The target is a bacterial HTH arsR-type domain-containing protein, with this sequence: MEDLDDVAAAIADPVRREILEVLRDRPLAARRIAERFPISRPAVSRHLRVLRECGLVHDTLTGRERLYRLDRAPFGELRAWLDRFAEPEPARQAETDDWGRRFDALETEVHRTRRDRHRGGTVPHRQEDTA

The starting nanobody, numbered sequentially along its chain like the target, is: QVQLQESGGGLVQSGGSLRLSCAASRNISSLNSIGWYRQAPGNQRELVASILILGLAAYVDSVKGRFTISRDIAENTVYLQMNSLNPEDTAVYYCKGDTYGKYSDYDYWGKGTQVTVSS

Co-folded model of the target and the binder:
């Protein structure tokens, strides 16, 4: 419950949601994150601290710079809670797990349970891109 | 490659308004951000306003309340409505888009459009 409250509070802020989007594909140093926002460097650091305190972001020293990385694990309780309100899916039953898998982490998903395979389609998907 | 083309610059009296447009050659919703920078003579290029990937608009303090950035995804166009202009807003305005990849970032710049605000 604390994790759910902390995560919900952290993502209620629009700037913090954008920071999470910036970190989706790879870790970045704080200055690279701050280049995207017309706010002060201390304000970016404050946002990163909030994200770190709820576990959504971790920082590690890699070489000579400190990099911030997204950790999706704290979303677990929120995701589970949201799933209690999901609409039943009457028609297209055979949603395949493979597309929702987001093979980004396959090499060492030492954590994740592959069992969480269904609605991973949170990605603002494909539709608008017409790709 | 994303090509960006600005339009809408010109000469305007102090207190006036201009609307800049930036037409993109590709779907702008696939950019991590798209926005406007400006460069006055003798100065470095500075951020003015941008729209981030989730649609949050961000502004430098000196233009808040006077400038509004917006986008039209169907037309692949970003706009900068500039109100209450003053001579300090005189600059070349550039549209910039960027993407983040797993291995590298890419920046795309327009050629710029001149805005001149006279007293």

Every structure and binding outcome here is a computational estimate, and none has been measured.

We begin in the binder's CDR2 with L54->V, which is predicted to be severely damaging. In the starting design, our template for now, L54 lies against R17, E18 and E21 on a target helix, and its backbone hydrogen-bonds to E18. With valine, no reliable binding arrangement emerges. Those target residues are charged, but their side chains have hydrocarbon stems, and leucine may cover these in a way that the shorter valine cannot.

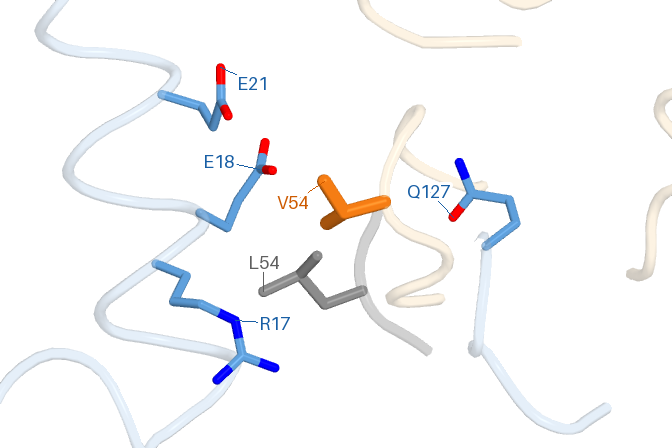
L54->V beside target R17, E18 and E21, with the old side chain in gray, the new one in orange and target residues in blue, as in every close-up. Throughout, dashed lines are the polar contacts of just the one model drawn; some don't hold up in repeat predictions, and the text doesn't count them.

At the same position, L54->R is also predicted to do severe damage. Leucine's contacts give way to a complex too uncertain to interpret. Arginine might seem a natural partner for the target's E18 and E21, but R17 is there too, and the site may depend more on nonpolar fit than on charge.

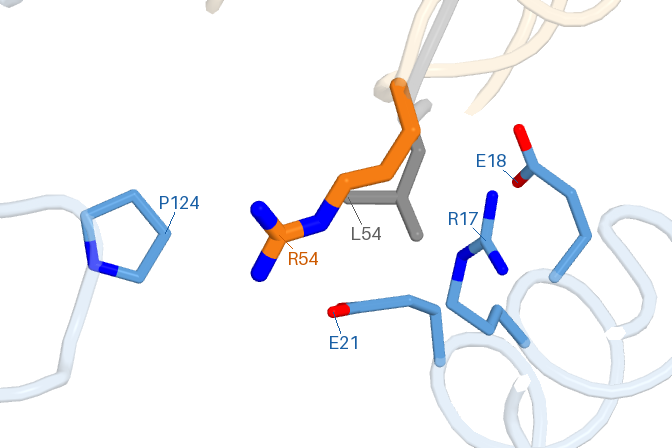
L54->R laid onto the template's pose, with target R17, E18 and E21.

Now take L54->V + G55->D, for which the prediction is heavy damage. Binder G55 only grazes the target's E18 in the template, and the variant cannot be placed with confidence. An aspartate so near a glutamate could be unfavorable, but valine alone has a similar effect, so we cannot tell what the second change adds.

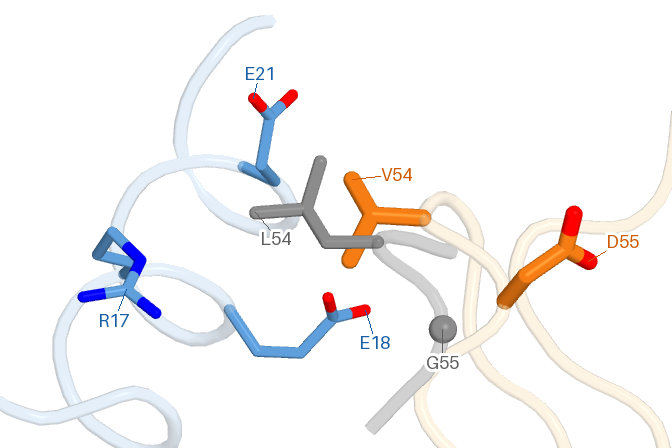
L54->V + G55->D near target R17, E18 and E21.

The next design, L52->Y in CDR2, is predicted to be advantageous. Leucine rests against the target's E18 and F37. Tyrosine keeps both, reaches R36 and hydrogen-bonds to its backbone. The binder also repositions, and the backbone of its G101 gains a hydrogen bond to target R26. The ring plausibly preserves the nonpolar contact while the hydroxyl adds a polar anchor. This becomes the template.

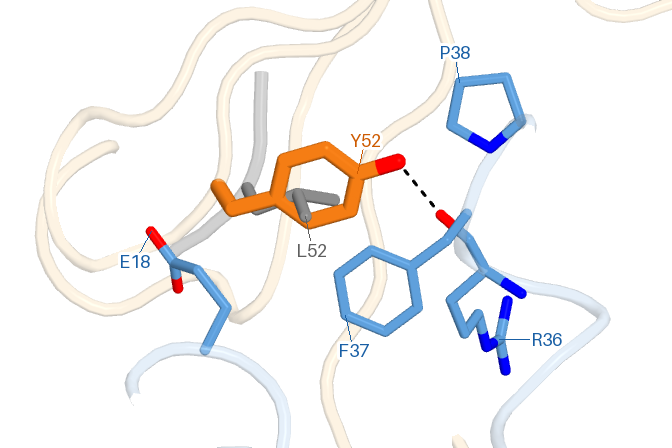
L52->Y among target E18, R36, F37 and P38.

With L54->A, we get a change predicted to be highly damaging. Alanine retains the backbone hydrogen bond and some contact with target E18, but gives up R17 and E21. As the binder moves, its Y52 meets P38, while L47 leaves P38, L56 leaves P14, and G101 loses its bond to R26. The backbone bond apparently is not enough without leucine's bulk.

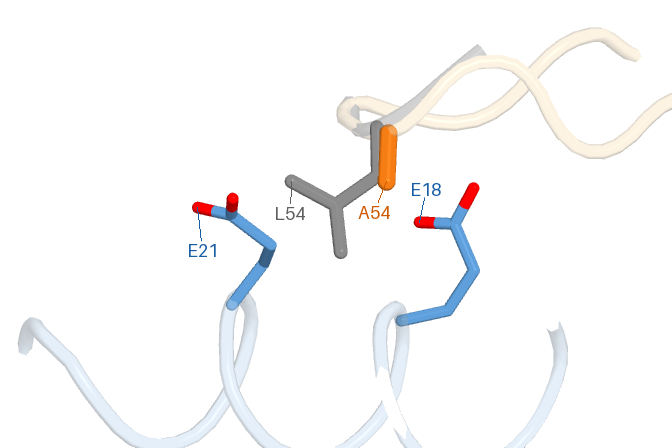
L54->A with target E18 and E21, the old binder laid onto the new pose.

Over in CDR3, Y100->V is predicted to be advantageous. The tyrosine contacts target V22, L28 and R36, with hydrogen bonds to R36 and the backbone of R32. Valine simply sits against R26 and L28, and the binder resettles so that N32, in CDR1, hydrogen-bonds to the backbone of target E21. Perhaps a compact nonpolar residue allows better overall seating, which outweighs the lost bonds. We carry V100 forward.

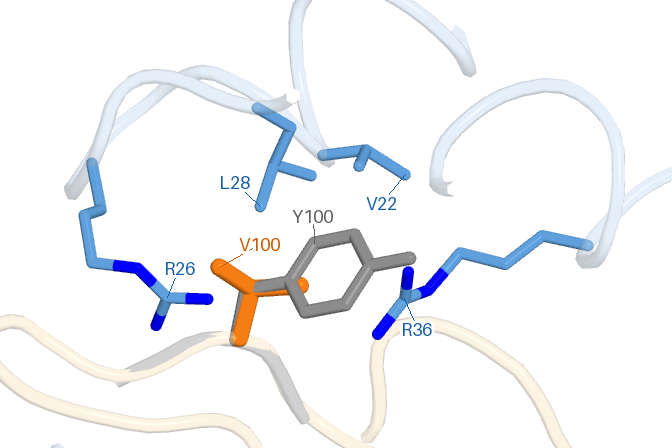
Y100->V with target V22, R26, L28 and R36, the old binder laid onto the new pose.

For N32->Q + Y108->D, the predicted effect is damaging. Glutamine loses asparagine's bond to the target's E21 backbone and only brushes V22. Binder position 108, in CDR3, has no lasting contact either way. The complex rearranges, costing I53 its backbone bond to E18 and D105 its salt bridges to R32 and R36. The longer amide may fit poorly, though neither change is tested alone.

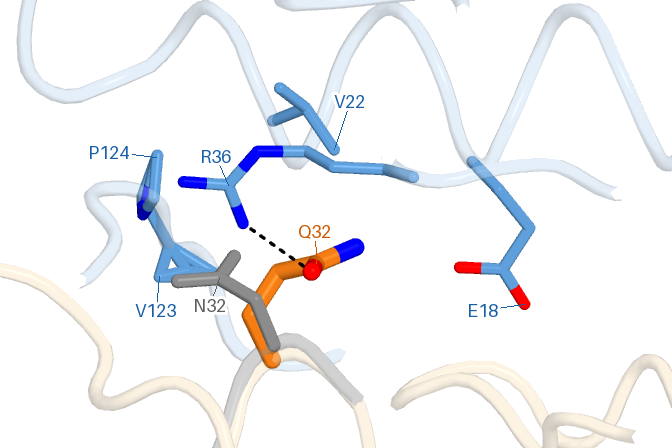
N32->Q with target E18, V22 and R36, the old binder laid onto the new pose.

The CDR3 change Y103->M comes out as damaging in the prediction. Both side chains merely skim target R26, so the local contacts explain little. The binder does move, and its N32 loses the bond to E21, which suggests that tyrosine helps indirectly, perhaps by shaping the loop.

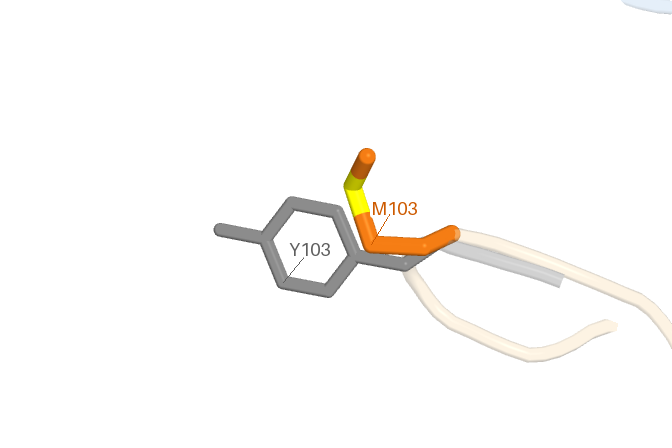
Y103->M, the old binder laid onto the new pose, with no target residue close enough to draw.

Back at position 100, V100->E is predicted to be severely damaging. Glutamate exchanges valine's snug contact with target R26 and L28 for a salt bridge and a backbone hydrogen bond to R26. But the binder shifts, and its N32 parts from E21, G101 from R26, and D105 from R36. An attractive charge pair seems to come at the expense of the wider interface.

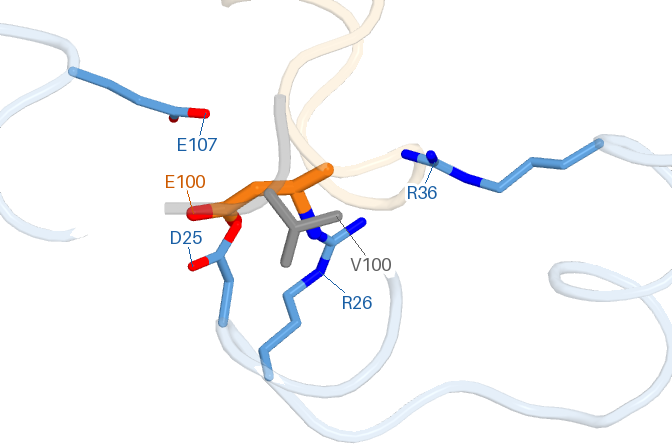
V100->E with target D25, R26 and R36, the old binder laid onto the new pose.

Then comes A58->M + D105->E, a pair predicted to be advantageous. In CDR2, alanine meets only the target's P38, whereas methionine extends to V15 as well. In CDR3, glutamate keeps aspartate's salt bridges to R32 and R36, drops the one to R26, and leans against L28. Binder G101 also releases R26 as the complex adjusts. Both longer side chains find additional nonpolar surface, so either or both could be responsible. The template takes both.

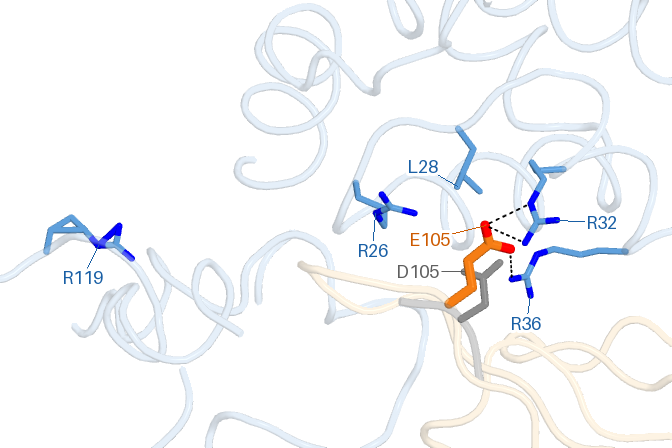
D105->E among target R26, L28, R32 and R36.

Heavy damage is the prediction for L56->I + Y59->I, both in CDR2. L56 covers target P14, V15 and E18, with a backbone hydrogen bond to E18. In the displaced binder, isoleucine keeps P14 and E18 but loses V15 and that bond. Position 59 loses its faint contact with P38. Branching next to the backbone may suit position 56 badly, although the two effects are not separated.

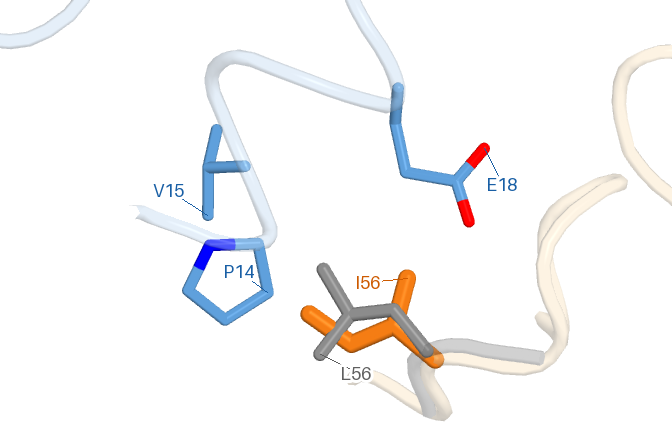
L56->I against target P14, V15 and E18.

The combination I53->K + L54->D is predicted to be highly damaging. In the template, I53 lies against target E21 and, like L54, bonds to E18 through its backbone. The variant yields no trustworthy complex. Putting charges on this nonpolar stretch plausibly spoils its fit, but replacing L54 could be sufficient by itself.

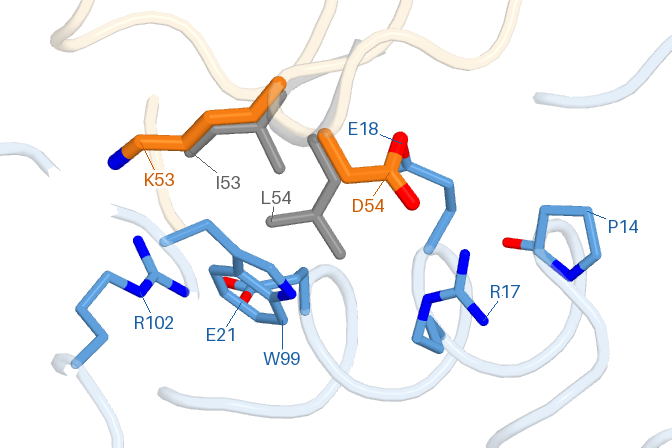
I53->K + L54->D laid onto the template's pose, with target P14, R17, E18 and E21.

In CDR3, S104->G is predicted to be tolerated, with essentially no change. Serine and glycine both sit at the fringe of target R26. The binder repositions and its K102 gains a backbone bond to R26, without evident benefit. We keep serine.

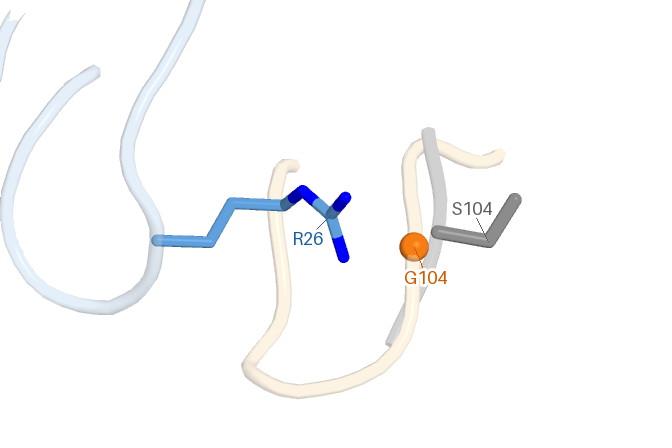
S104->G near target R26.

Nearby, G101->T is likewise tolerated in the prediction. Either residue makes only glancing contact with target D25 and R26, and binder V100 loses its contact with L28 at no clear cost. There seems to be room for threonine but little to gain, and the template stays.

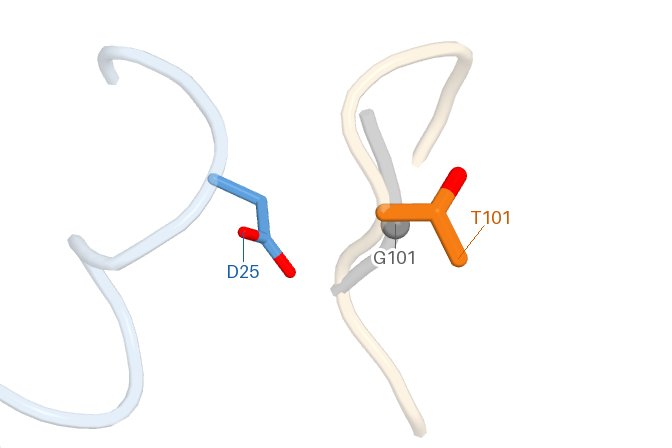
G101->T near target D25.

We revisit Y103->M, now on the template carrying M58 and E105, and again it is predicted to be damaging. Methionine skirts target D25 and R26, much as tyrosine skirts R26. The binder reseats: N32 trades its E21 bond for a backbone bond to R36, V100 exchanges R26 for R36, M58 gains F37, and E105 loses L28. The N32 bond to E21 disappears in both backgrounds, supporting an indirect role for tyrosine.

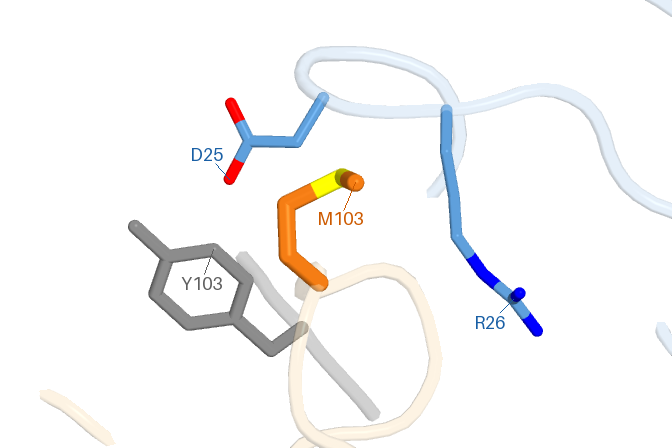
Y103->M near target D25 and R26.

In CDR2, I53->L + G55->V is predicted to cause severe damage. The template has I53 against target E21 and bonded to E18, with G55 just at the edge of E18, while the variant has no dependable placement. Even with L54 intact, the loop may need isoleucine's shape, glycine's backbone freedom, or both.

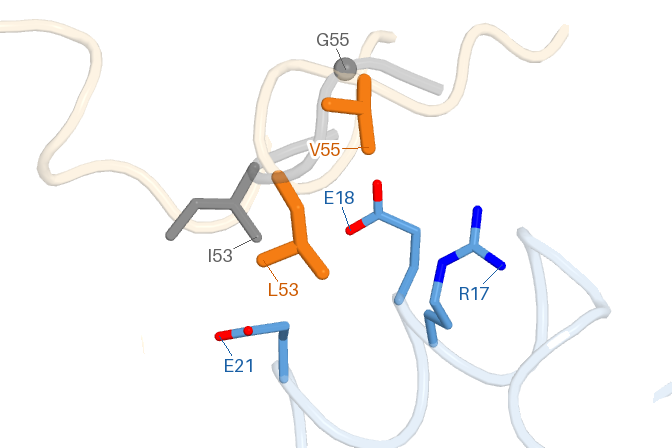
I53->L + G55->V laid onto the template's pose, with target R17, E18 and E21.

With Y59->P + S104->A, we have changes predicted to be tolerated, leaving matters about level. Proline gives up tyrosine's light touch on target P38, and alanine stays as marginal to R26 as serine, although the binder moves. Neither side chain appears essential, which hints that L56->I caused the earlier damage when paired with Y59->I. The template is unchanged.

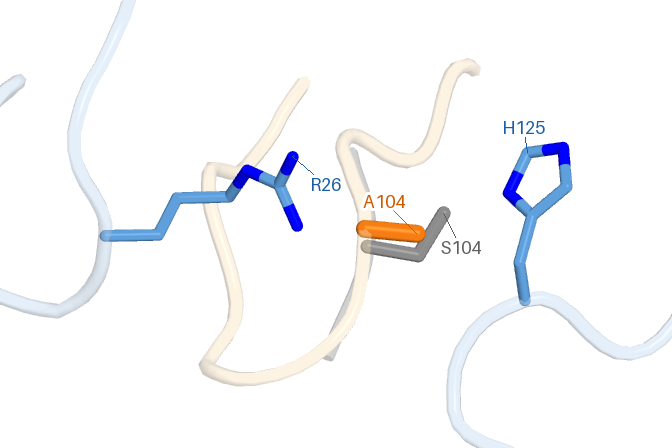
S104->A with target R26 and H125, the old binder laid onto the new pose.

The best design overall therefore carries L52->Y + A58->M + Y100->V + D105->E. It is predicted to be far better than the start, with a confidently modelled interface, and its sequence is: QVQLQESGGGLVQSGGSLRLSCAASRNISSLNSIGWYRQAPGNQRELVASIYILGLAMYVDSVKGRFTISRDIAENTVYLQMNSLNPEDTAVYYCKGDTVGKYSEYDYWGKGTQVTVSS

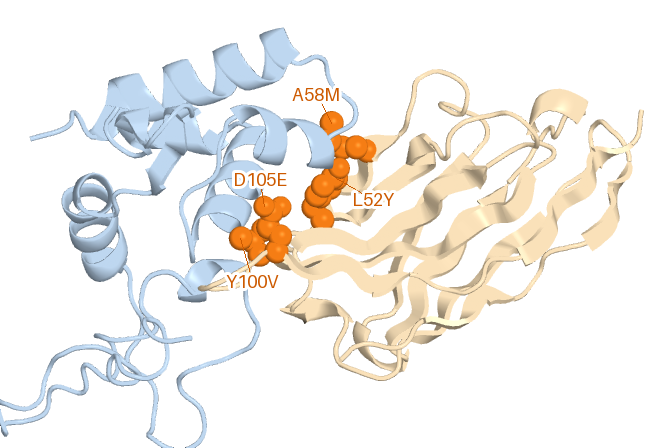
The whole final complex, with the target in pale blue, the binder in pale orange and the side chains that differ from the start as orange spheres.

So what does this target want? The predictions favor a closely fitted, nonpolar CDR2 along the target helix from P14 to E21, with I53, L54 and L56 supplying both side-chain contact and backbone hydrogen bonds to E18. Leucine at 54 has the clearest support, and G55 is best left alone. Beside them, the models favor tyrosine at 52, reaching F37 and the R36 backbone, while nonpolar M58 and framework L47 cover P38.

In CDR3, they favor a compact nonpolar residue at 100, against target R26 and L28, and acidic side chains facing the arginines: E105 pairs with R32 and R36, and D98 with R36. The gain from E105 is known only together with M58. They also favor keeping N32 for its bond to the E21 backbone, and Y103 despite its slight contact. Positions 59, 101 and 104 look more forgiving.

What the predictions disfavor is shrinking L54, reshaping its neighbors, or placing a charge at 54 or 100 just because an opposite charge lies nearby. On this highly charged surface, the modelled interface depends heavily on nonpolar fit.